The target is a YgiT-type zinc finger protein from Chloroflexota.

Target sequence: MSDCRICHGELEERRVTRLQAYNGKWYIIENLPALVCRQCGEVYYTPEAHDRVIELITSDEPPARIEQVAVLDAS

Starting antibody Fv, numbered sequentially along each chain: VH: EVQLQQSGPVLVKPGASVKISCKASGYNIAAYYMHWVRQSNGKSLEWIGRILAADDAISYKHNFKDKASLTVDKSSSTAYMELHSLTSEDSAVYYCARSQLSYWGQGTTLTVSS VL: QAVVTQESALTTSPGETVTLTCRSSTGAVTTKDQANWVQEKPDHLFTGLIAGTSKRLPGVPARFSGSLIGDKAALTITGAQTEDEAIYFCALLYKGIYVFGGGTKLTVL

Predicted starting complex, target first:
């Protein structure tokens, strides 16, 4: 992937935070490698980054910390 | 000092349910996975499931999802495994073990006989 | 169904270096399999030695080390002691599920 698919801007390597749903739960994945468009900010993940998310969620390492998240009811 | 103390041996008849306890000391039980493993015939080890109480995260090996139920009582620092619909094939020594299989309980012998 | 295979028995002598191996039926063992090594001493005394392929767990003697050798996970005991006579299990982590090998009985003569 050589340029942004939205605006054709240059992609740069960054570490990002991703919110991931897995088996009915939400996880915050910090420091995940990604390609981020310098122009529009669109984020692209490599196959290795996708694999890393699953590895972290299914790891035997305890999480770094537990965060509480507000649940908002739009009804 | 991390210690895992399990409940004593159990003898039951087929069809019964039992609840095995694993009391943790020396650390915060809710912050680490607690694994459950059984050893049949004195050799083979079989992973049953794990629980992380701080995150309410529970997973089971497929063949145990209807056999085992994992809970943690944070106030007593005790993990529990309830085993349902017992058969003679469930006779084994059952162990609790902390994250990374680092510290193990002493084992609980379960005998299911008619 | 993944099958994890270990040597059934090995014999060594005090002071010798011995290596136990752990093979997966699904292919080469990599760091993604997070190989664990656990020691069972007589009377069902289980102790974790190595986690995550190579991380020595707290209180484990430095003579124990974990690595990958070729397509297998390996536990190396450098300078075996008589008290190292035990059964050693490896476990591989497949998407949050541990699969144990059959165990290696290490005899130290």
């Amino acid at each position: 992937m050589s340029d942004c698919r939205i605006c054709h801007g240059e992609l740069e390597e960054r570490r990002v935070t991703r919110l991931q749903a897995y088996n009915g739960k939400w996880y915050i994945i910090e420091n995940l490698p990604a390609l981020v468009c310098r122009q529009c900010g669109e984020v692209y993940y490599t196959p290795e980054a996708h694999d890393r998310v699953i590895e972290l969620i299914t790891s035997d390492e305890p999480p770094a910390r537990i965060e509480q998240v507000a649940v908002l009811d739009a009804s | 000092e991390v210690q895992l103390q399990q409940s004593g041996p159990v003898l039951v008849k087929p069809g019964a349910s039992v609840k095995i306890s694993c009391k943790a000391s020396g650390y915060n039980i809710a912050a680490y996975y607690m694994h459950w493993v059984r050893q049949s015939n004195g050799k083979s080890l079989e992973w049953i499931g794990r629980i992380l109480a701080a995150d309410d995260a529970i997973s089971y090996k497929h063949n145990f999802k209807d056999k085992a139920s994992l809970t943690v009582d944070k106030s007593s620092s005790t993990a529990y495994m309830e085993l349902h619909s017992l058969t003679s094939e469930d006779s084994a020594v059952y162990y609790c073990a902390r994250s990374q299989l680092s510290y193990w309980g002493q084992g609980t012998t379960l005998t299911v006989s008619s | 169904q993944a099958v994890v295979t270990q040597e059934s028995a090995l014999t060594t002598s005090p002071g010798e270096t011995v290596t136990l191996t752990c093979r997966s039926s699904t292919g080469a063992v990599t760091t993604k399999d997070q190989a664990n090594w656990v020691q069972e001493k007589p009377d069902h005394l289980f102790t974790g030695l190595i986690a995550g392929t190579s991380k020595r767990l707290p209180g484990v003697p430095a003579r124990f080390s974990g690595s990958l050798i070729g397509d297998k996970a390996a536990l190396t005991i450098t300078g075996a002691q008589t008290e190292d006579e035990a059964i050693y299990f490896c476990a591989l982590l497949y998407k949050g599920i541990y699969v144990f090998g059959g165990g290696t009985k290490l005899t130290v003569l």

All structures and binding effects here were computed, not measured, and may be mistaken.

## Round 1

The edits were VH H35T+A54I+D56E and VL G96A. VH H35 had hydrogen-bonded to target D60 and VH A54 had rested against target I66, while the other two only grazed the target. The modelled interaction became far weaker, with no reliable pose. Threonine may have been too short to reach D60, though any of the edits could have contributed.

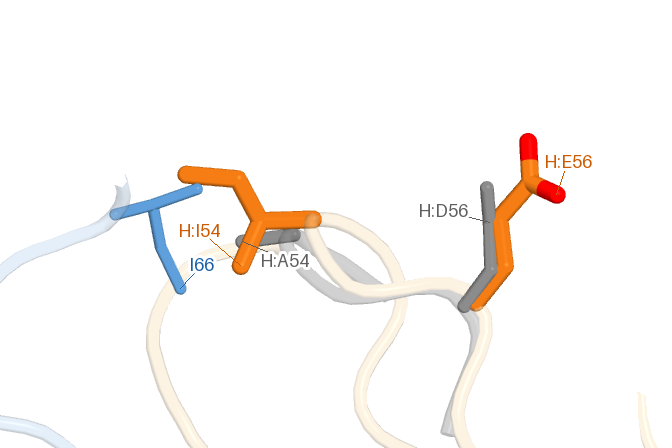
VH A54I+D56E near target I66, overlaid on the reference pose, with old side chains gray, new ones orange and target residues blue. Each close-up shows one of several predicted models, with close polar atoms joined by dashes; only those that persist from model to model count as bonds in the text.

## Round 2

VL K55R+L93H+Y98N replaced a lysine that brushed target E61, a leucine lying against target S59 and D60, and a tyrosine hydrogen-bonded to D60. The variant scored below the reference and could not be placed confidently. Two CDR-L3 side chains around D60 had changed at once, probably loosening its enclosure.

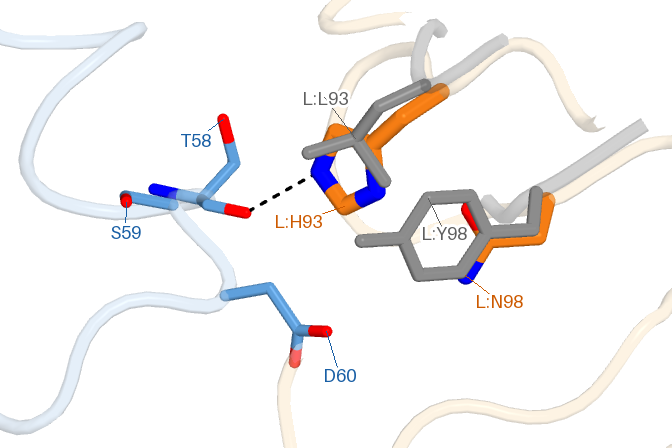
VL L93H+Y98N beside target T58, S59 and D60.

## Round 3

Next came VH L52Q+S99G and VL K95R. VH L52 had packed against target P63; the other two had made glancing contacts. The score was essentially unchanged, and the reference stayed. Glutamine only skimmed P63, and two salt bridges disappeared, VH R50 to target D60 and VH D55 to target K25. Neither bridge, it seemed, was indispensable.

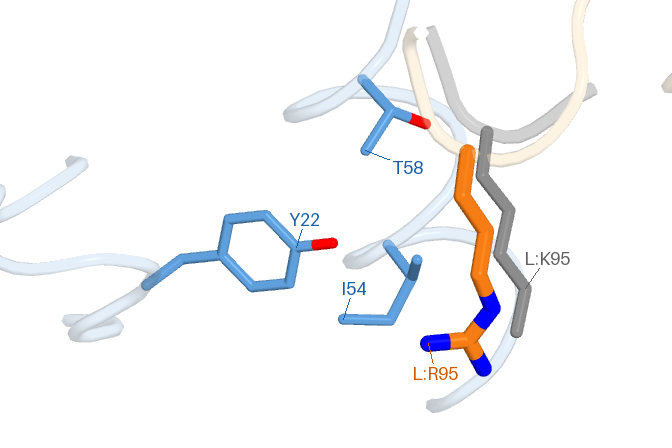
VL K95R with target Y22, I54 and T58.

## Round 4

VH Y33S+S99N and VL Y98D removed two tyrosines packed against target D60, plus a serine just within its reach. This design fell far below the reference, without a dependable pose. It had probably lost cover around D60 while placing a repelling carboxylate nearby.

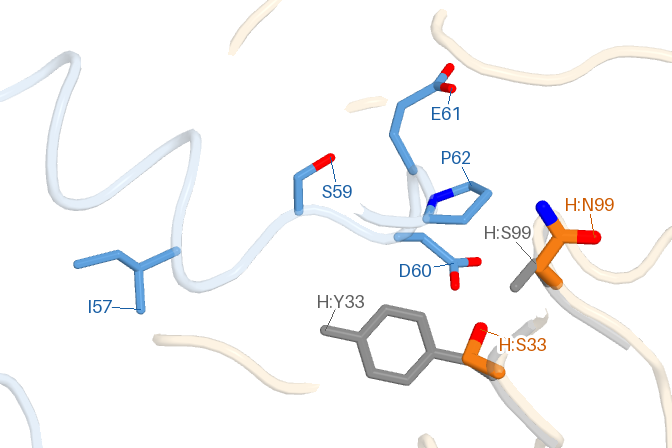
VH Y33S+S99N overlaid on the reference pose, with target I57 and S59 to P62.

## Round 5

In VH A31L+R50S+Q100A, the alanine had been marginal, but R50 had hydrogen-bonded to the backbone of target T58 and S59 and paired with D60. VH Q100 had bonded to D60 through its own backbone. The modelled interaction weakened sharply, and no pose was convincing. Alanine can keep a backbone bond, so the lost arginine was the likelier cause.

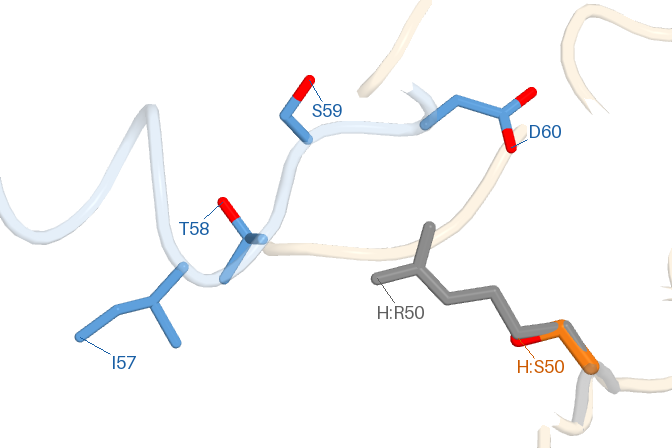
VH R50S overlaid on the reference pose, with target I57 to D60.

## Round 6

VH Y32M+R50K and VL L93K+G96H changed the tyrosine on target P62, the same arginine, the leucine on target S59 and D60, and a glycine near target T58. The result scored far below the reference, its pose uncertain. Lysine keeps arginine's charge but not its spread of hydrogen-bond donors, which was one possible cause among several.

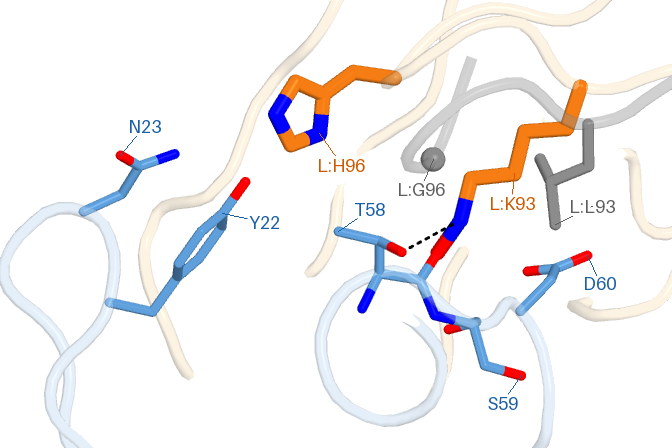
VL L93K+G96H with target Y22, N23 and T58 to D60.

## Round 7

VH Y32K+Y33N+L101I replaced the CDR-H1 tyrosines on target P62 and D60, and a leucine at the fringe of D60. The modelled interaction was much weaker, with no trustworthy pose. Aromatic rings pack well against proline, and these polar replacements probably offered too little hydrophobic surface.

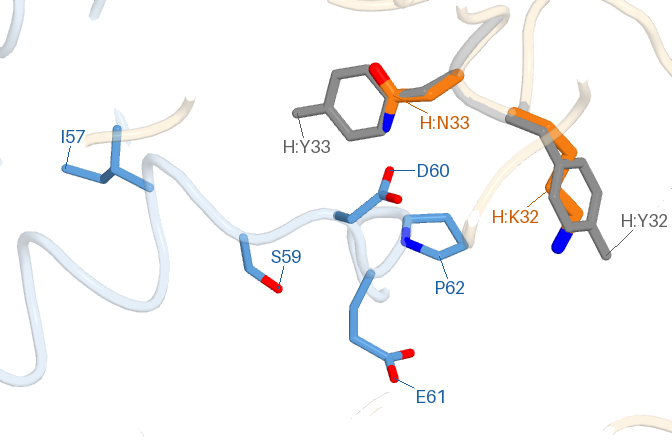
VH Y32K+Y33N overlaid on the reference pose, with target I57 and S59 to P62.

## Round 8

VH Y33D+L101I and VL Y98R exchanged both tyrosines on target D60, along with the fringe leucine. The design scored far below the reference and lacked a credible pose. Arginine could in principle pair with D60, but the new aspartate may have repelled it.

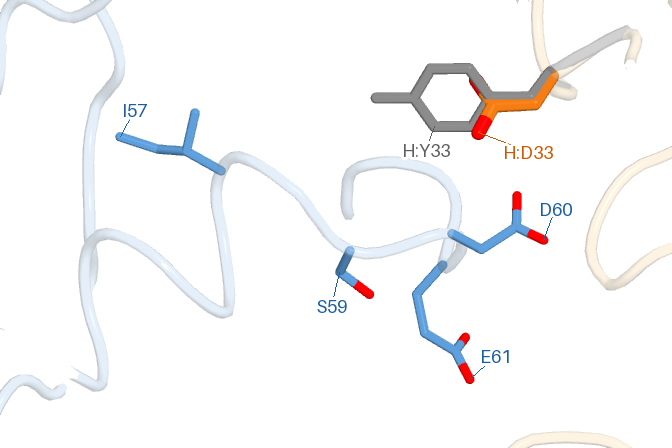
VH Y33D overlaid on the reference pose, with target I57, S59, D60 and E61.

## Round 9

VH Y33E+S99I and VL Y98V altered those tyrosines again, with the serine that grazed target D60 and P62. A large drop in the modelled interaction followed, leaving the pose unresolved. Glutamate probably suited this acidic loop poorly, and valine could not supply the tyrosine's hydrogen bond.

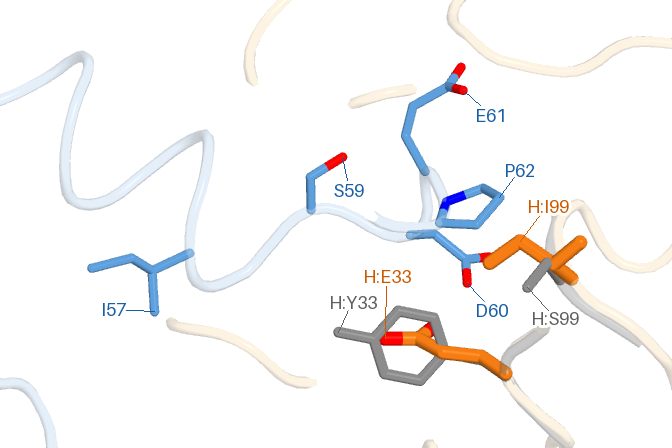
VH Y33E+S99I overlaid on the reference pose, with target I57 and S59 to P62.

## Round 10

The edits were VH A57V and VL D33Q+Q34E. VH A57 had brushed target K25, VL Q34 had skimmed target E55, S59 and D60, and VL D33 had no steady contact. The modelled interaction got stronger, and this became the reference.

VH V57 packed against K25, while VL E34 hydrogen-bonded to S59 and the backbone of D60. An acid was apparently useful here because it met hydrogen-bond donors. These gains plausibly outweighed the loss of VH H35's packing on D60 and VH D55's salt bridge to K25.

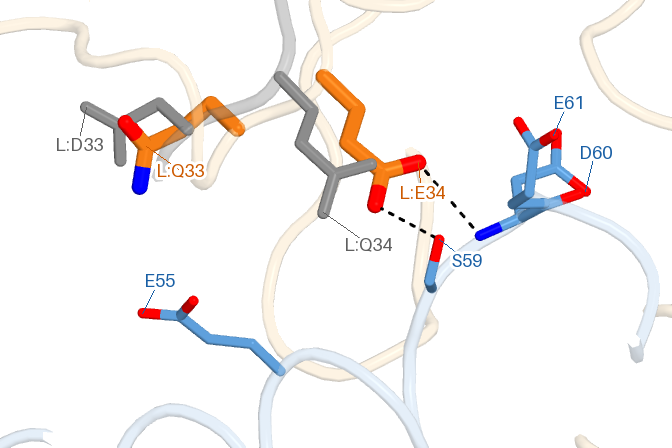
VL D33Q+Q34E with target E55, S59, D60 and E61.

## Round 11

VH D55I+D56N and VL K95D followed. VH D55 now held target K25 only by a backbone hydrogen bond, and the other two were peripheral. The variant scored above the reference and replaced it. VH I55 kept the backbone bond and added packing against target Y27. As the only new contact, this hydrophobic fit was the likeliest explanation.

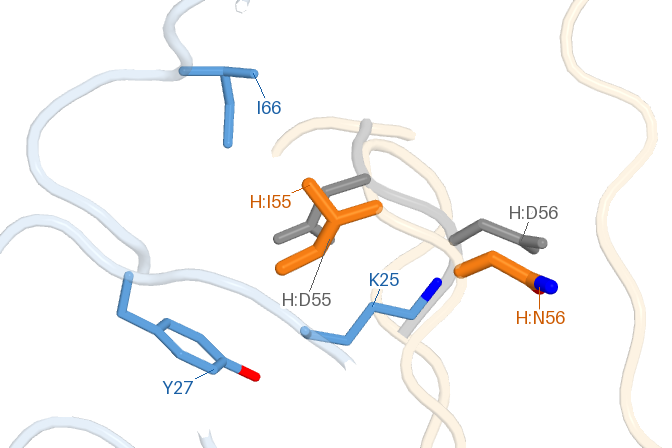
VH D55I+D56N with target K25, Y27 and I66.

## Round 12

VH V57I+Q100I and VL Y98S changed the valine on target K25, a glutamine hydrogen-bonded to target D60 and E61, and the tyrosine bonded to D60. The modelled interaction weakened, so the reference stood. VH I100 still packed but made neither bond, and VL S98 lost steady contact. VH I57 met target Y27, which VH I55 no longer packed against. The missing hydrogen bonds probably mattered most.

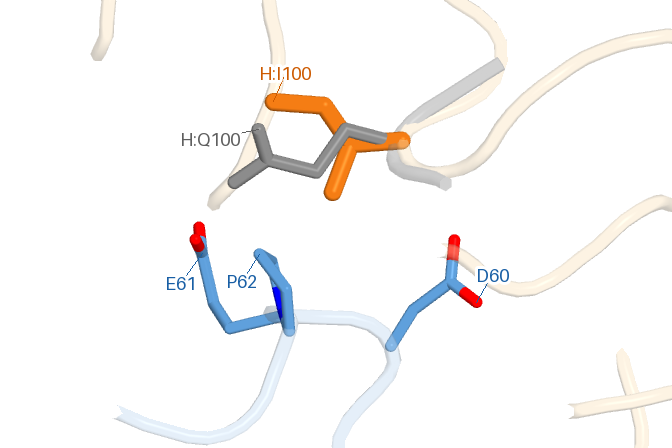
VH Q100I with target D60, E61 and P62.

## Round 13

This round combined VH Y33L with VL G96T+I97R+Y98K. By now VH Y33 only skimmed the target, as did VL G96. VL I97 had no steady contact, and VL Y98 still bonded to target D60. The design scored above the reference and was carried forward.

VH L33 packed against D60, VL T96 against target T58, and VL K98 formed a salt bridge with D60 as VH R50 lost its own. VH S99 and Q100 gained packing on target P62 and E61, respectively. Neither tyrosine was essential, then; hydrophobic cover paired with a long cation apparently served well.

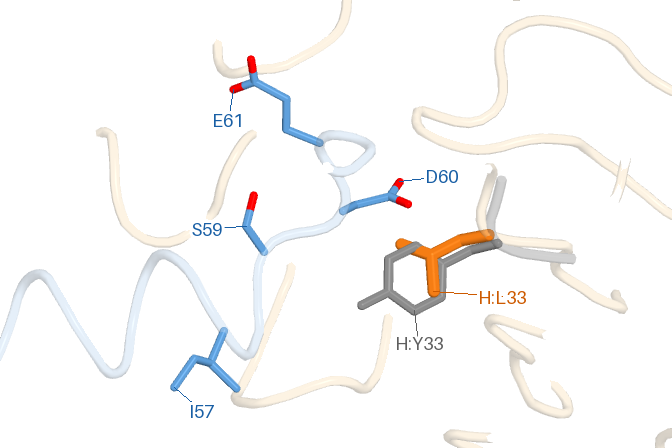
VH Y33L with target I57, S59, D60 and E61.

## Round 14

VH R50S+S99W and VL D95L replaced the arginine holding the backbone of target T58 and S59, the serine on target P62, and a peripheral aspartate. The modelled interaction became far weaker, with no settled pose. Serine probably could not reach that backbone, and tryptophan may have crowded P62.

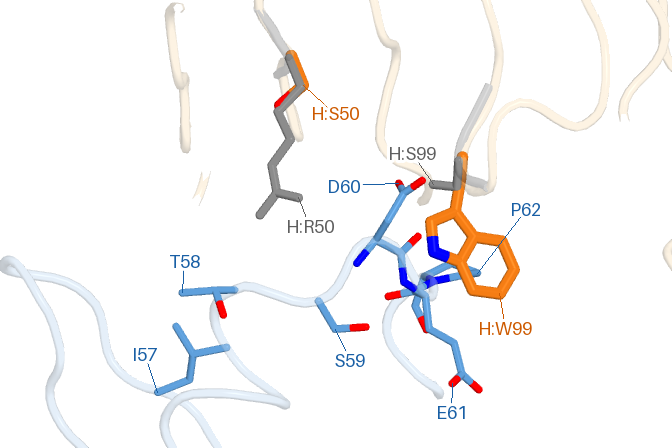
VH R50S+S99W overlaid on the reference pose, with target I57 to P62.

## Round 15

The edits were VH A31T+S99V and VL E34N+N36H. VH S99 had packed against target P62 and VL E34 had bonded to target S59 and D60; the others made only light contact. The variant scored far below the reference. VH T31 gained packing on target I66 and VH V99 on D60, but VL N34 made neither hydrogen bond. VH L52 also loosened from target P63, and VL K32 from target E55. Extra packing apparently could not offset those losses.

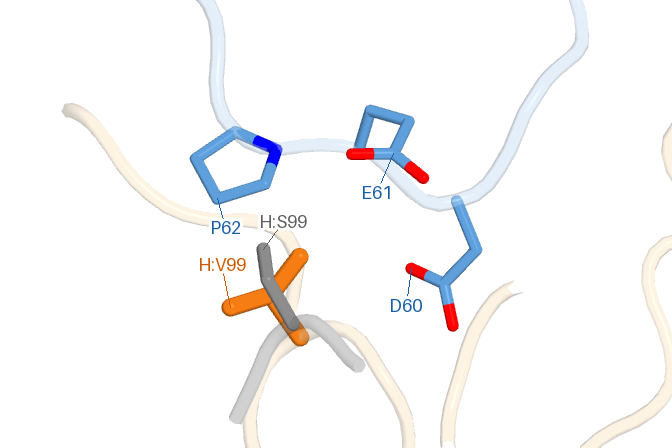
VH S99V with target D60, E61 and P62.

## The resulting design

The best design came from round 13 and scored far above the start, with moderate confidence in its predicted interface. It carried VH Y33L+D55I+D56N+A57V and VL D33Q+Q34E+K95D+G96T+I97R+Y98K.

Final sequence: VH: EVQLQQSGPVLVKPGASVKISCKASGYNIAAYLMHWVRQSNGKSLEWIGRILAAINVISYKHNFKDKASLTVDKSSSTAYMELHSLTSEDSAVYYCARSQLSYWGQGTTLTVSS VL: QAVVTQESALTTSPGETVTLTCRSSTGAVTTKQEANWVQEKPDHLFTGLIAGTSKRLPGVPARFSGSLIGDKAALTITGAQTEDEAIYFCALLYDTRKVFGGGTKLTVL

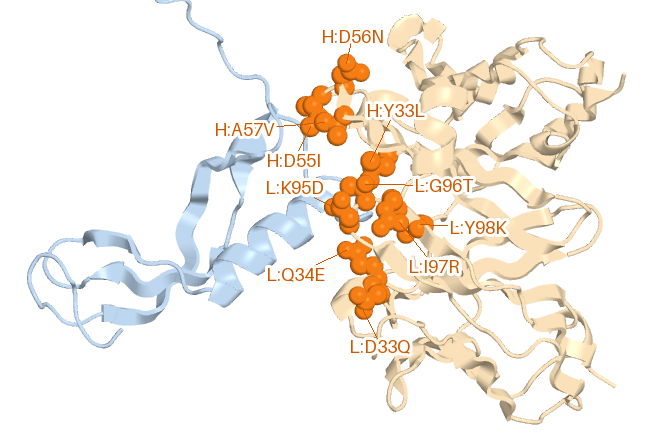
The whole final complex, with the target pale blue, the binder pale orange and side chains differing from the start as orange spheres.

## What this target wants

The predictions favored enclosing target D60 with a hydrogen-bonding histidine at VH 35, hydrophobic cover at VH 33, the backbone bond from VH Q100 and a lysine at VL 98. The neighbouring target backbone suited arginine at VH 50 and glutamate at VL 34. Further out, they favored hydrophobic contacts: VH Y32 on target P62, VH I55 on target Y27 and VH V57 on target K25. VL T96 covered target T58, and VL K32 paired with target E55.

They disfavored small polar or acidic residues at VH 33, short side chains at VL 98, replacing VH R50, and anything larger than serine at VH 99. Because every edit came with others, these preferences remain inferences.